# Designing a minibinder against TrmO

The target is TrmO, the tRNA (N6-threonylcarbamoyladenosine(37)-N6)-methyltransferase from Thermoproteaceae, possibly just one domain of it. The site consists mostly of strands and loops, with a mix of hydrophobic and charged side chains.

Target sequence: MARRRAEVARRGAVVEVLPQYEEGLRGIEEFSHVIIIAHLHKHRGRPLVVRPKRIEGAPEVGVFSTDSPDRPNPIGITIARLLKREGRLLYVEGVDLFNGTPVLDIKGFSPKRCPASAAAPWWAD

Starting binder, 82 residues: SEIERFVEDLRTRARAAAEEKDEESERRIERYVADVREGLEAAPGPRMVVLDVNGFSPAEVKALMEAALANGYSLLLLYDEN

Predicted starting complex, target first:
């Protein structure tokens, strides 16, 4: 098992909140997915224009049109599969973060906040 | 500071739990805690921190988790699903 891009999404994680935050998890187990919001502390580039690297032939575009971690405020959003909750513990999968990454927040992923349909350019990553 | 206390506690517990007390183990622990310090110094306020435990023994993992919780950090324990 070795592959950088294809295999990274297979990492699992156990989230453990402090006891005083346990009540904040009430109801989260009813979601199939959660949003993990992190500060990508290892990514130090701050370009305003980038070329999406995952899409061959992509044009240079503004960084805010991409999910590039090198950006003026390197906040990352991961949508992870929630496998189960046990008290203060959430078992999730599909997380790829560096050791020491500060986690800023966790939210249940609600499809109701998603548009019924959406469009994106062909080069969107 | 809170971060300095946590990093020192993390280091101490990891060293005490280490199965091997050689130069390689010490380098691994020092790099690990340096990454954690860097991340926490970059973000404000109460925190949850990623602890990537791949390559640590069960005893070391327990020690790292205990250090985080004892120092008032929630955690996201990251591992490979091999």
């Amino acid at each position: 098992m070795a592959r950088r891009r294809a295999e990274v999404a297979r990492r699992g994680a156990v989230v453990e909140v402090l006891p005083q935050y346990e009540e904040g998890l009430r109801g989260i187990e009813e979601f199939s997915h959660v949003i993990i919001i992190a500060h990508l502390h290892k990514h130090r580039g701050r370009p305003l224009v980038v070329r999406p690297k995952r899409i061959e032939g992509a044009p240079e575009v503004g960084v805010f049109s991409t999910d590039s971690p090198d950006r003026p405020n390197p906040i990352g959003i991961t949508i992870a599969r929630l496998l189960k909750r046990e008290g203060r513990l959430l078992y999730v999968e599909g997380v790829d973060l560096f050791n020491g990454t500060p986690v800023l927040d966790i939210k249940g992923f609600s499809p109701k906040r998603c548009p019924a349909s959406a469009a994106a350019p062909w080069w969107a990553d | 500071s809170e971060i300095e206390r946590f990093v020192e506690d993390l280091r101490t517990r990891a060293r005490a739990a280490a199965e091997e007390k050689d130069e390689e183990s010490e380098r691994r622990i020092e790099r690990y805690v340096a990454d954690v310090r860097e991340g926490l110094e970059a973000a404000p306020g109460p925190r949850m921190v990623v602890l990537d435990v791949n390559g640590f023994s069960p005893a070391e993992v327990k020690a790292l988790m205990e250090a985080a919780l004892a120092n008032g950090y929630s955690l996201l324990l990251l591992y490979d699903e091999n």

All structures and binding effects here are computed, and none has been checked by experiment. Each variant adds one mutation to the parent, meaning the best design so far, and replaces it only by coming out ahead.

## The first strand and neighboring helices

Val50Leu changes the first strand of the starting binder, which has no reliable placement on the target to read contacts from. The prediction comes out about level. The variant cannot be placed either, so Val50 stays.

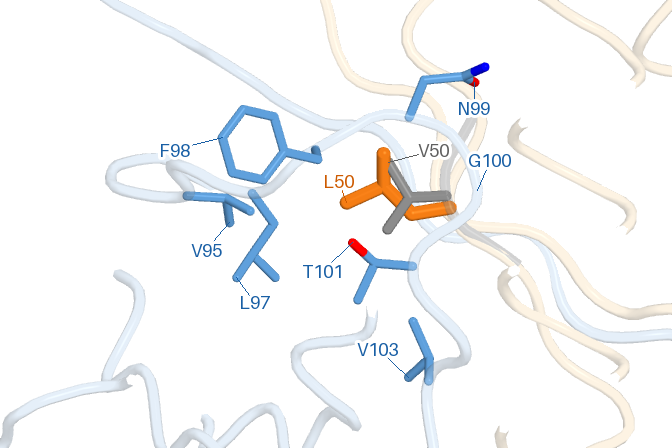
Val50Leu near target Leu97, Gly100 and Thr101, with the old side chain gray, the new one orange and target residues blue. The close-ups each come from a single predicted structure, whose polar contacts are dashed; the text goes by what most predictions agree on, which may be fewer bonds.

Met65Arg alters the third helix of the same unplaced parent. It comes out ahead in the prediction and is carried forward. The binder now has a defined position, with Arg65 forming a salt bridge to target Glu16. That pairing probably helps locate it, despite the like charge of target Arg88 nearby.

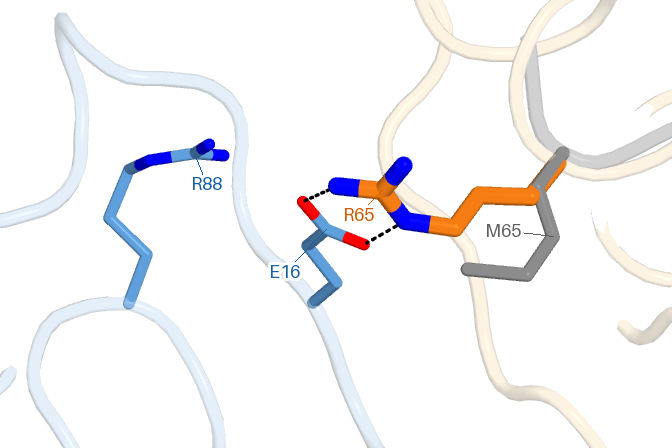
Met65Arg with target Glu16 and Arg88.

Val49Gln replaces a first-strand valine resting on target Gly100. The result is a near tie, and Val49 stays. Glutamine only grazes target Gly100, Thr101 and Pro102. Binder Tyr32 loses a backbone hydrogen bond to target Asn99, while binder Arg65 is no longer close to target Arg88, so losses and gains may cancel.

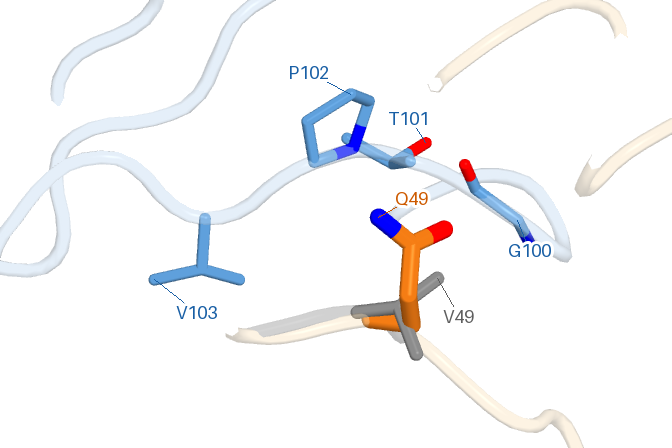
Val49Gln beside target Gly100, Thr101 and Pro102.

Met48Val shortens a side chain that packs against target Val15, Val103 and Ile106, at a position whose backbone pairs with Val103. This variant falls behind in the prediction. It has no dependable pose, plausibly because valine cannot reach across that hydrophobic patch.

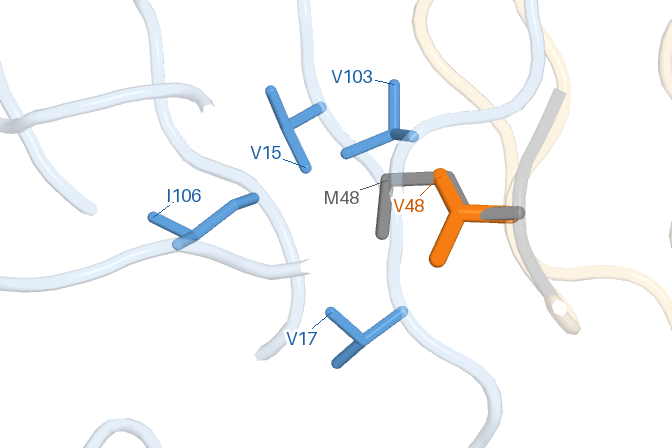
Met48Val with target Val15, Val103 and Ile106.

Leu40Arg puts a charge in the second helix, where leucine just brushes target Gly100. It comes out behind, and the binder's placement becomes uncertain. So faint a contact hardly explains this; the leucine may support the binder's own fold.

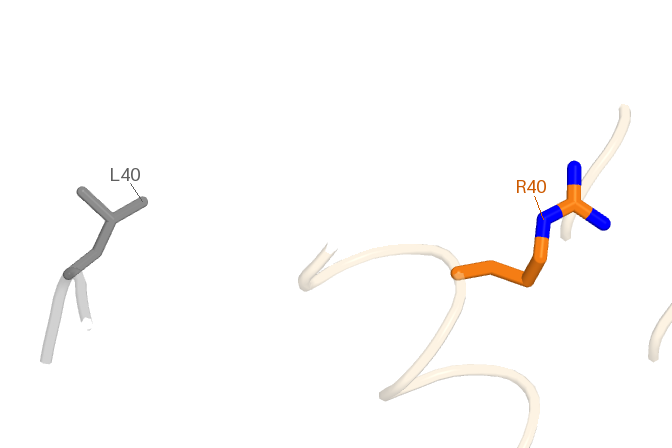
Leu40Arg laid onto the parent's pose, with no target residue close enough to draw.

## The second strand and its surroundings

Ser74Lys replaces a second-strand serine that touches target Val17 and hydrogen-bonds to the backbone of target Leu18. The prediction puts it behind, with no clear binding position. Lysine is probably too long to reproduce that close hydrogen bond.

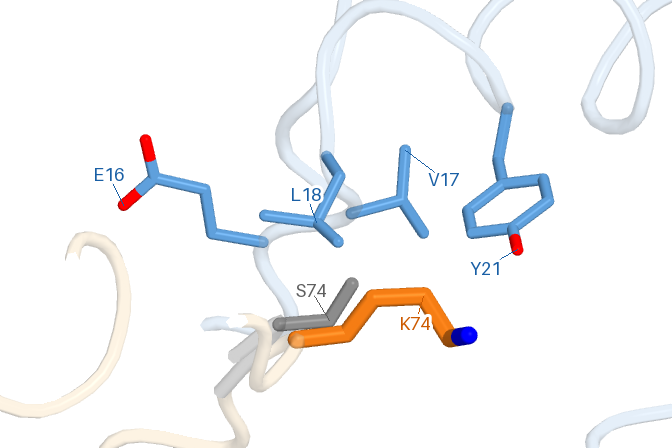
Ser74Lys near target Val17 and Leu18.

Asp80Tyr changes a loop residue that forms a salt bridge with target Arg11. The variant comes out behind and cannot be placed reliably. Loss of the charge pair is the simplest reading.

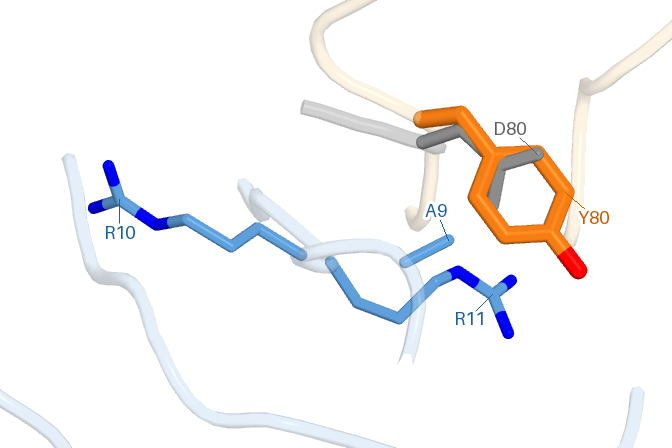
Asp80Tyr with target Ala9, Arg10 and Arg11.

Leu78Lys swaps a second-strand leucine lying against target Arg11, Val95 and Leu97. It draws about level in the prediction, so Leu78 remains. Lysine packs against target Asp96 and Leu97, while binder Asp52 loses its salt bridge to target Arg11 and binder Tyr79 its packing on target Gly12 and Ala13. Lysine's long hydrocarbon stem may partly stand in for leucine.

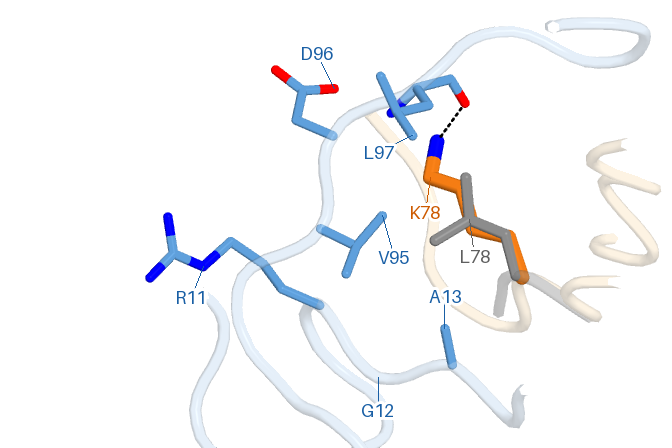
Leu78Lys among target Arg11, Val95, Asp96 and Leu97.

Arg65Val replaces the third-helix arginine paired with target Glu16 and close to target Arg88. It lands behind the parent, without a settled pose. Since neither methionine nor valine gives a reliable placement, the salt bridge looks like arginine's real contribution.

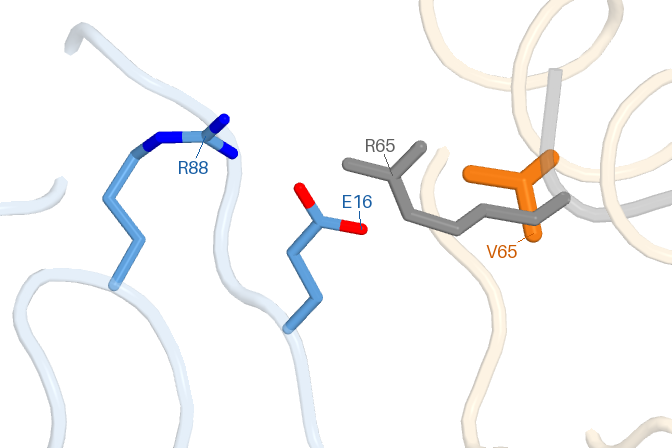
Arg65Val with target Glu16 and Arg88.

Leu76Val trims a second-strand residue that contacts target Ala13, Val15 and Ile36. The prediction puts it ahead, making it the new parent. Of those three contacts, valine keeps only Val15. Binder Val36 gains contact with target Gly100, and binder Met48 leaves target Val15. Valine's preference for strands, or an easier fit, may outweigh the lost packing.

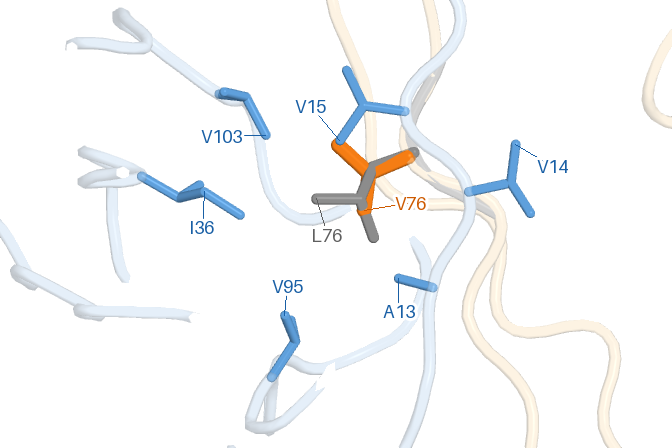
Leu76Val with target Ala13, Val15 and Ile36.

Leu78Asp puts an acid where leucine meets target Arg11, Val95 and Leu97. It comes out far behind in the prediction, and no trustworthy pose remains. Lysine is tolerated here, so the likely trouble is a short side chain holding its charge against hydrophobic residues. Aspartate also suits strands poorly.

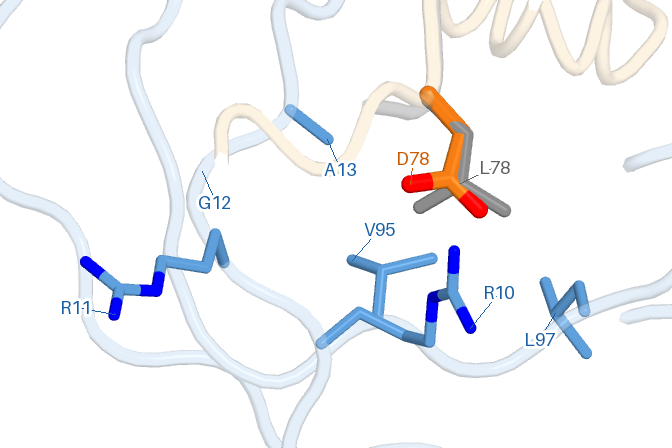
Leu78Asp near target Arg11, Val95 and Leu97.

## Around the target's Asn99 loop

Asp35Gln neutralizes a second-helix residue that packs against target Lys42 and forms a salt bridge with it. The variant ends up behind. Glutamine hydrogen-bonds to target Asn99 instead, and binder Val36 loses target Gly100. The new bond apparently does not repay the lost charge pair.

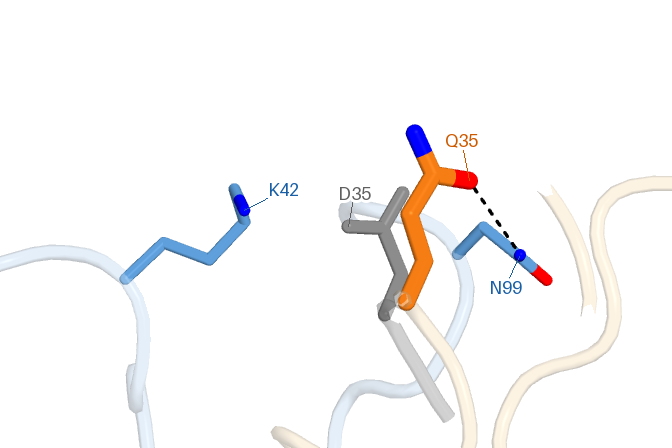
Asp35Gln with target Lys42 and Asn99.

Val49Leu enlarges the valine that sits on target Gly100. In the prediction it falls behind. Leucine merely skims target Gly100 through Val103, and binder Val36 again loses Gly100. Glutamine loosens the packing similarly at no clear cost in an earlier parent, so the contacts only partly explain this result.

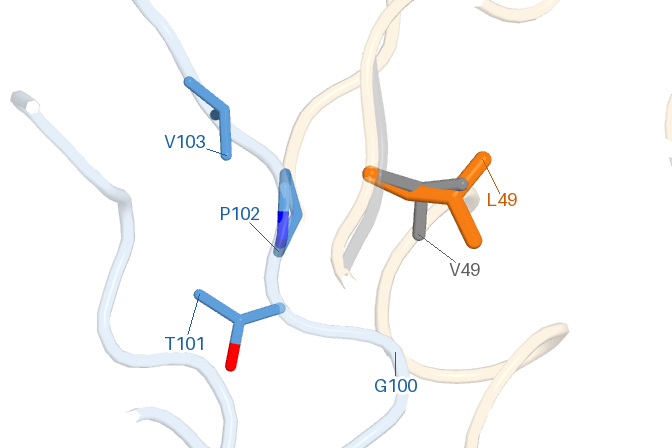
Val49Leu alongside target Gly100 through Val103.

Tyr32Leu replaces a second-helix tyrosine that engages target Asn99 through packing and hydrogen bonds, one involving backbone. This variant comes out far ahead in the prediction and becomes the parent. Leucine hardly reaches Asn99, but binder Asp35 now packs against it and hydrogen-bonds to it. Binder Leu69 shifts from target Glu16 to Pro19, while binder Val36 and Leu78 lose target Gly100 and Leu97, respectively. Removing the bulky ring may let the whole binder settle more favorably.

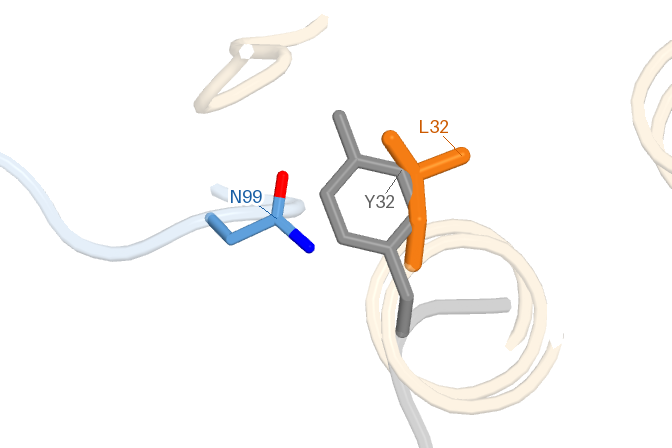
Tyr32Leu next to target Asn99.

## Strand pairing and the flanking loops

Leu75Ala shrinks a second-strand residue whose only target contact is a backbone hydrogen bond with Glu16. The prediction leaves it far behind. That bond survives, binder Leu69 moves from target Pro19 back to Glu16, and binder Met48 and Arg65 gain packing on target Val15 and Glu16, respectively. These shifts do not readily explain so large a drop; Leu75 may brace the binder's core.

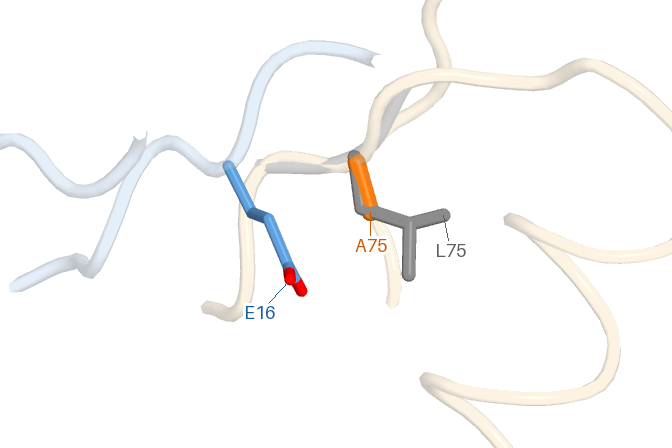
Leu75Ala with target Glu16.

Glu81Leu changes a loop glutamate that touches target Gly12 and sits near the like charge of target Glu93. Neither design comes out clearly ahead, so Glu81 stays. Leucine packs against target Arg10 and makes a backbone hydrogen bond with it, suggesting that this end of the binder can trade contacts cheaply.

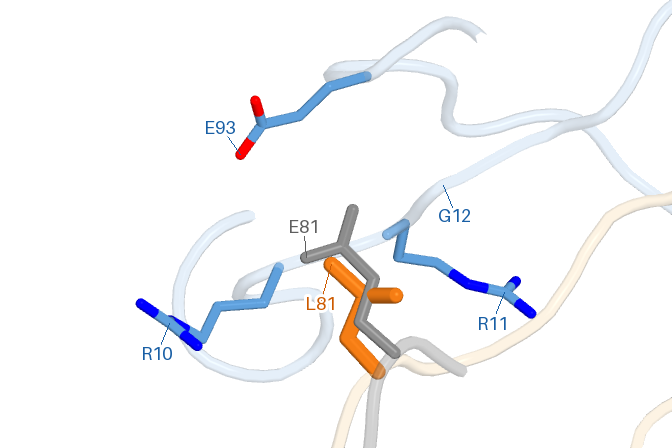
Glu81Leu near target Arg10, Gly12 and Glu93.

Leu77Ile moves the side-chain branch in a residue whose backbone pairs with target Val14. It comes out behind in the prediction. The pairing holds, but binder Leu78 loses target Arg11, and binder Glu81 moves away from target Gly12 and Glu93. The changed shape may displace the end of the strand.

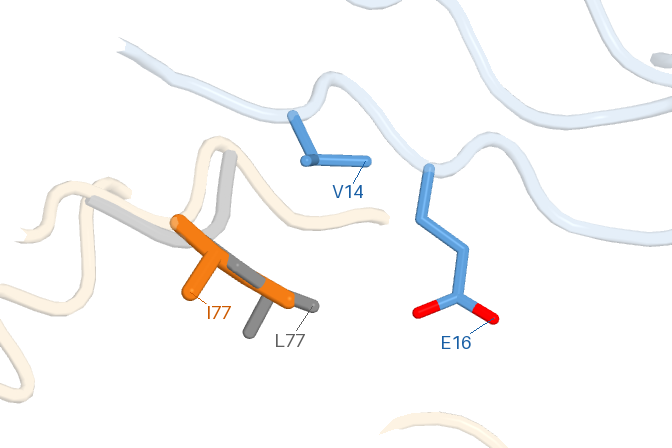
Leu77Ile with target Val14 and Glu16.

Pro46Glu replaces a proline that rests on target Leu104 from the loop before the first strand. The variant moves ahead in the prediction and is kept. Glutamate retains Leu104 and adds target Pro102. No salt bridge appears, so extra packing or a freer backbone is a likelier cause than charge.

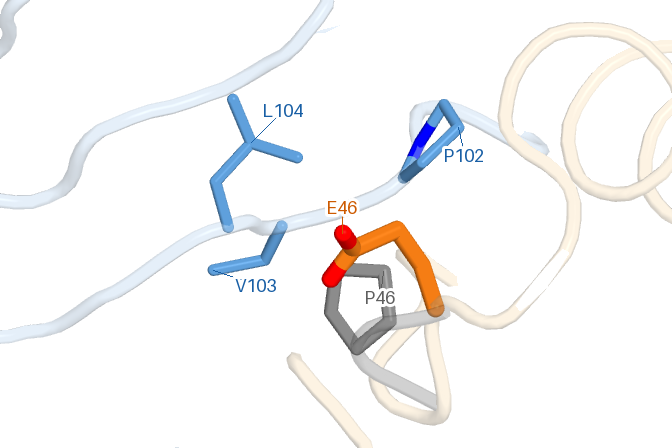
Pro46Glu beside target Pro102, Val103 and Leu104.

## The whole interface

The best design carries Tyr32Leu, Pro46Glu, Met65Arg and Leu76Val. It comes out far ahead of the start in the prediction, with a confidently modeled interface.

Final sequence: SEIERFVEDLRTRARAAAEEKDEESERRIERLVADVREGLEAAPGERMVVLDVNGFSPAEVKALREAALANGYSLVLLYDEN

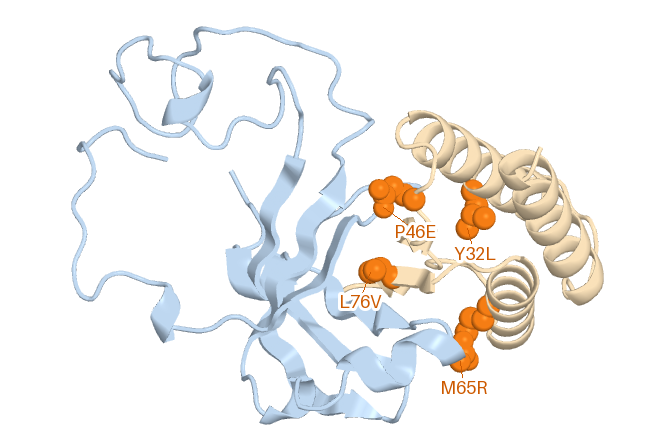
The final complex, with the target pale blue, the binder pale orange and side chains that differ from the start as orange spheres.

The predictions favor a binder that pairs backbones with two stretches of the target. Binder Met48 and Val50 pair along target Gly100 to Val103, while binder Leu75, Leu77 and Tyr79 pair with target Glu16, Val14 and Gly12. Hydrophobic side chains accompany this pairing: a long methionine at 48, valine at 49, a compact valine at 76 (now against target Val103), and leucine at 78, where lysine is also tolerated. Leucine is preferred at 75 and 77 too, although their target contacts are backbone ones.

Around the strands, the predictions favor complementary charges: binder Arg65 for target Glu16, binder Asp35 for target Lys42, and binder Asp80 near target Arg11, though in the final model binder Asp52 makes that bridge. They also prefer a small hydrogen-bonding serine at 74, leucine over tyrosine at 32, and glutamate over proline at 46. They disfavor removing the charges at 35, 65 or 80, shortening 48 or 75, and placing arginine at 40, leucine at 49, lysine at 74, isoleucine at 77 or, especially, aspartate at 78.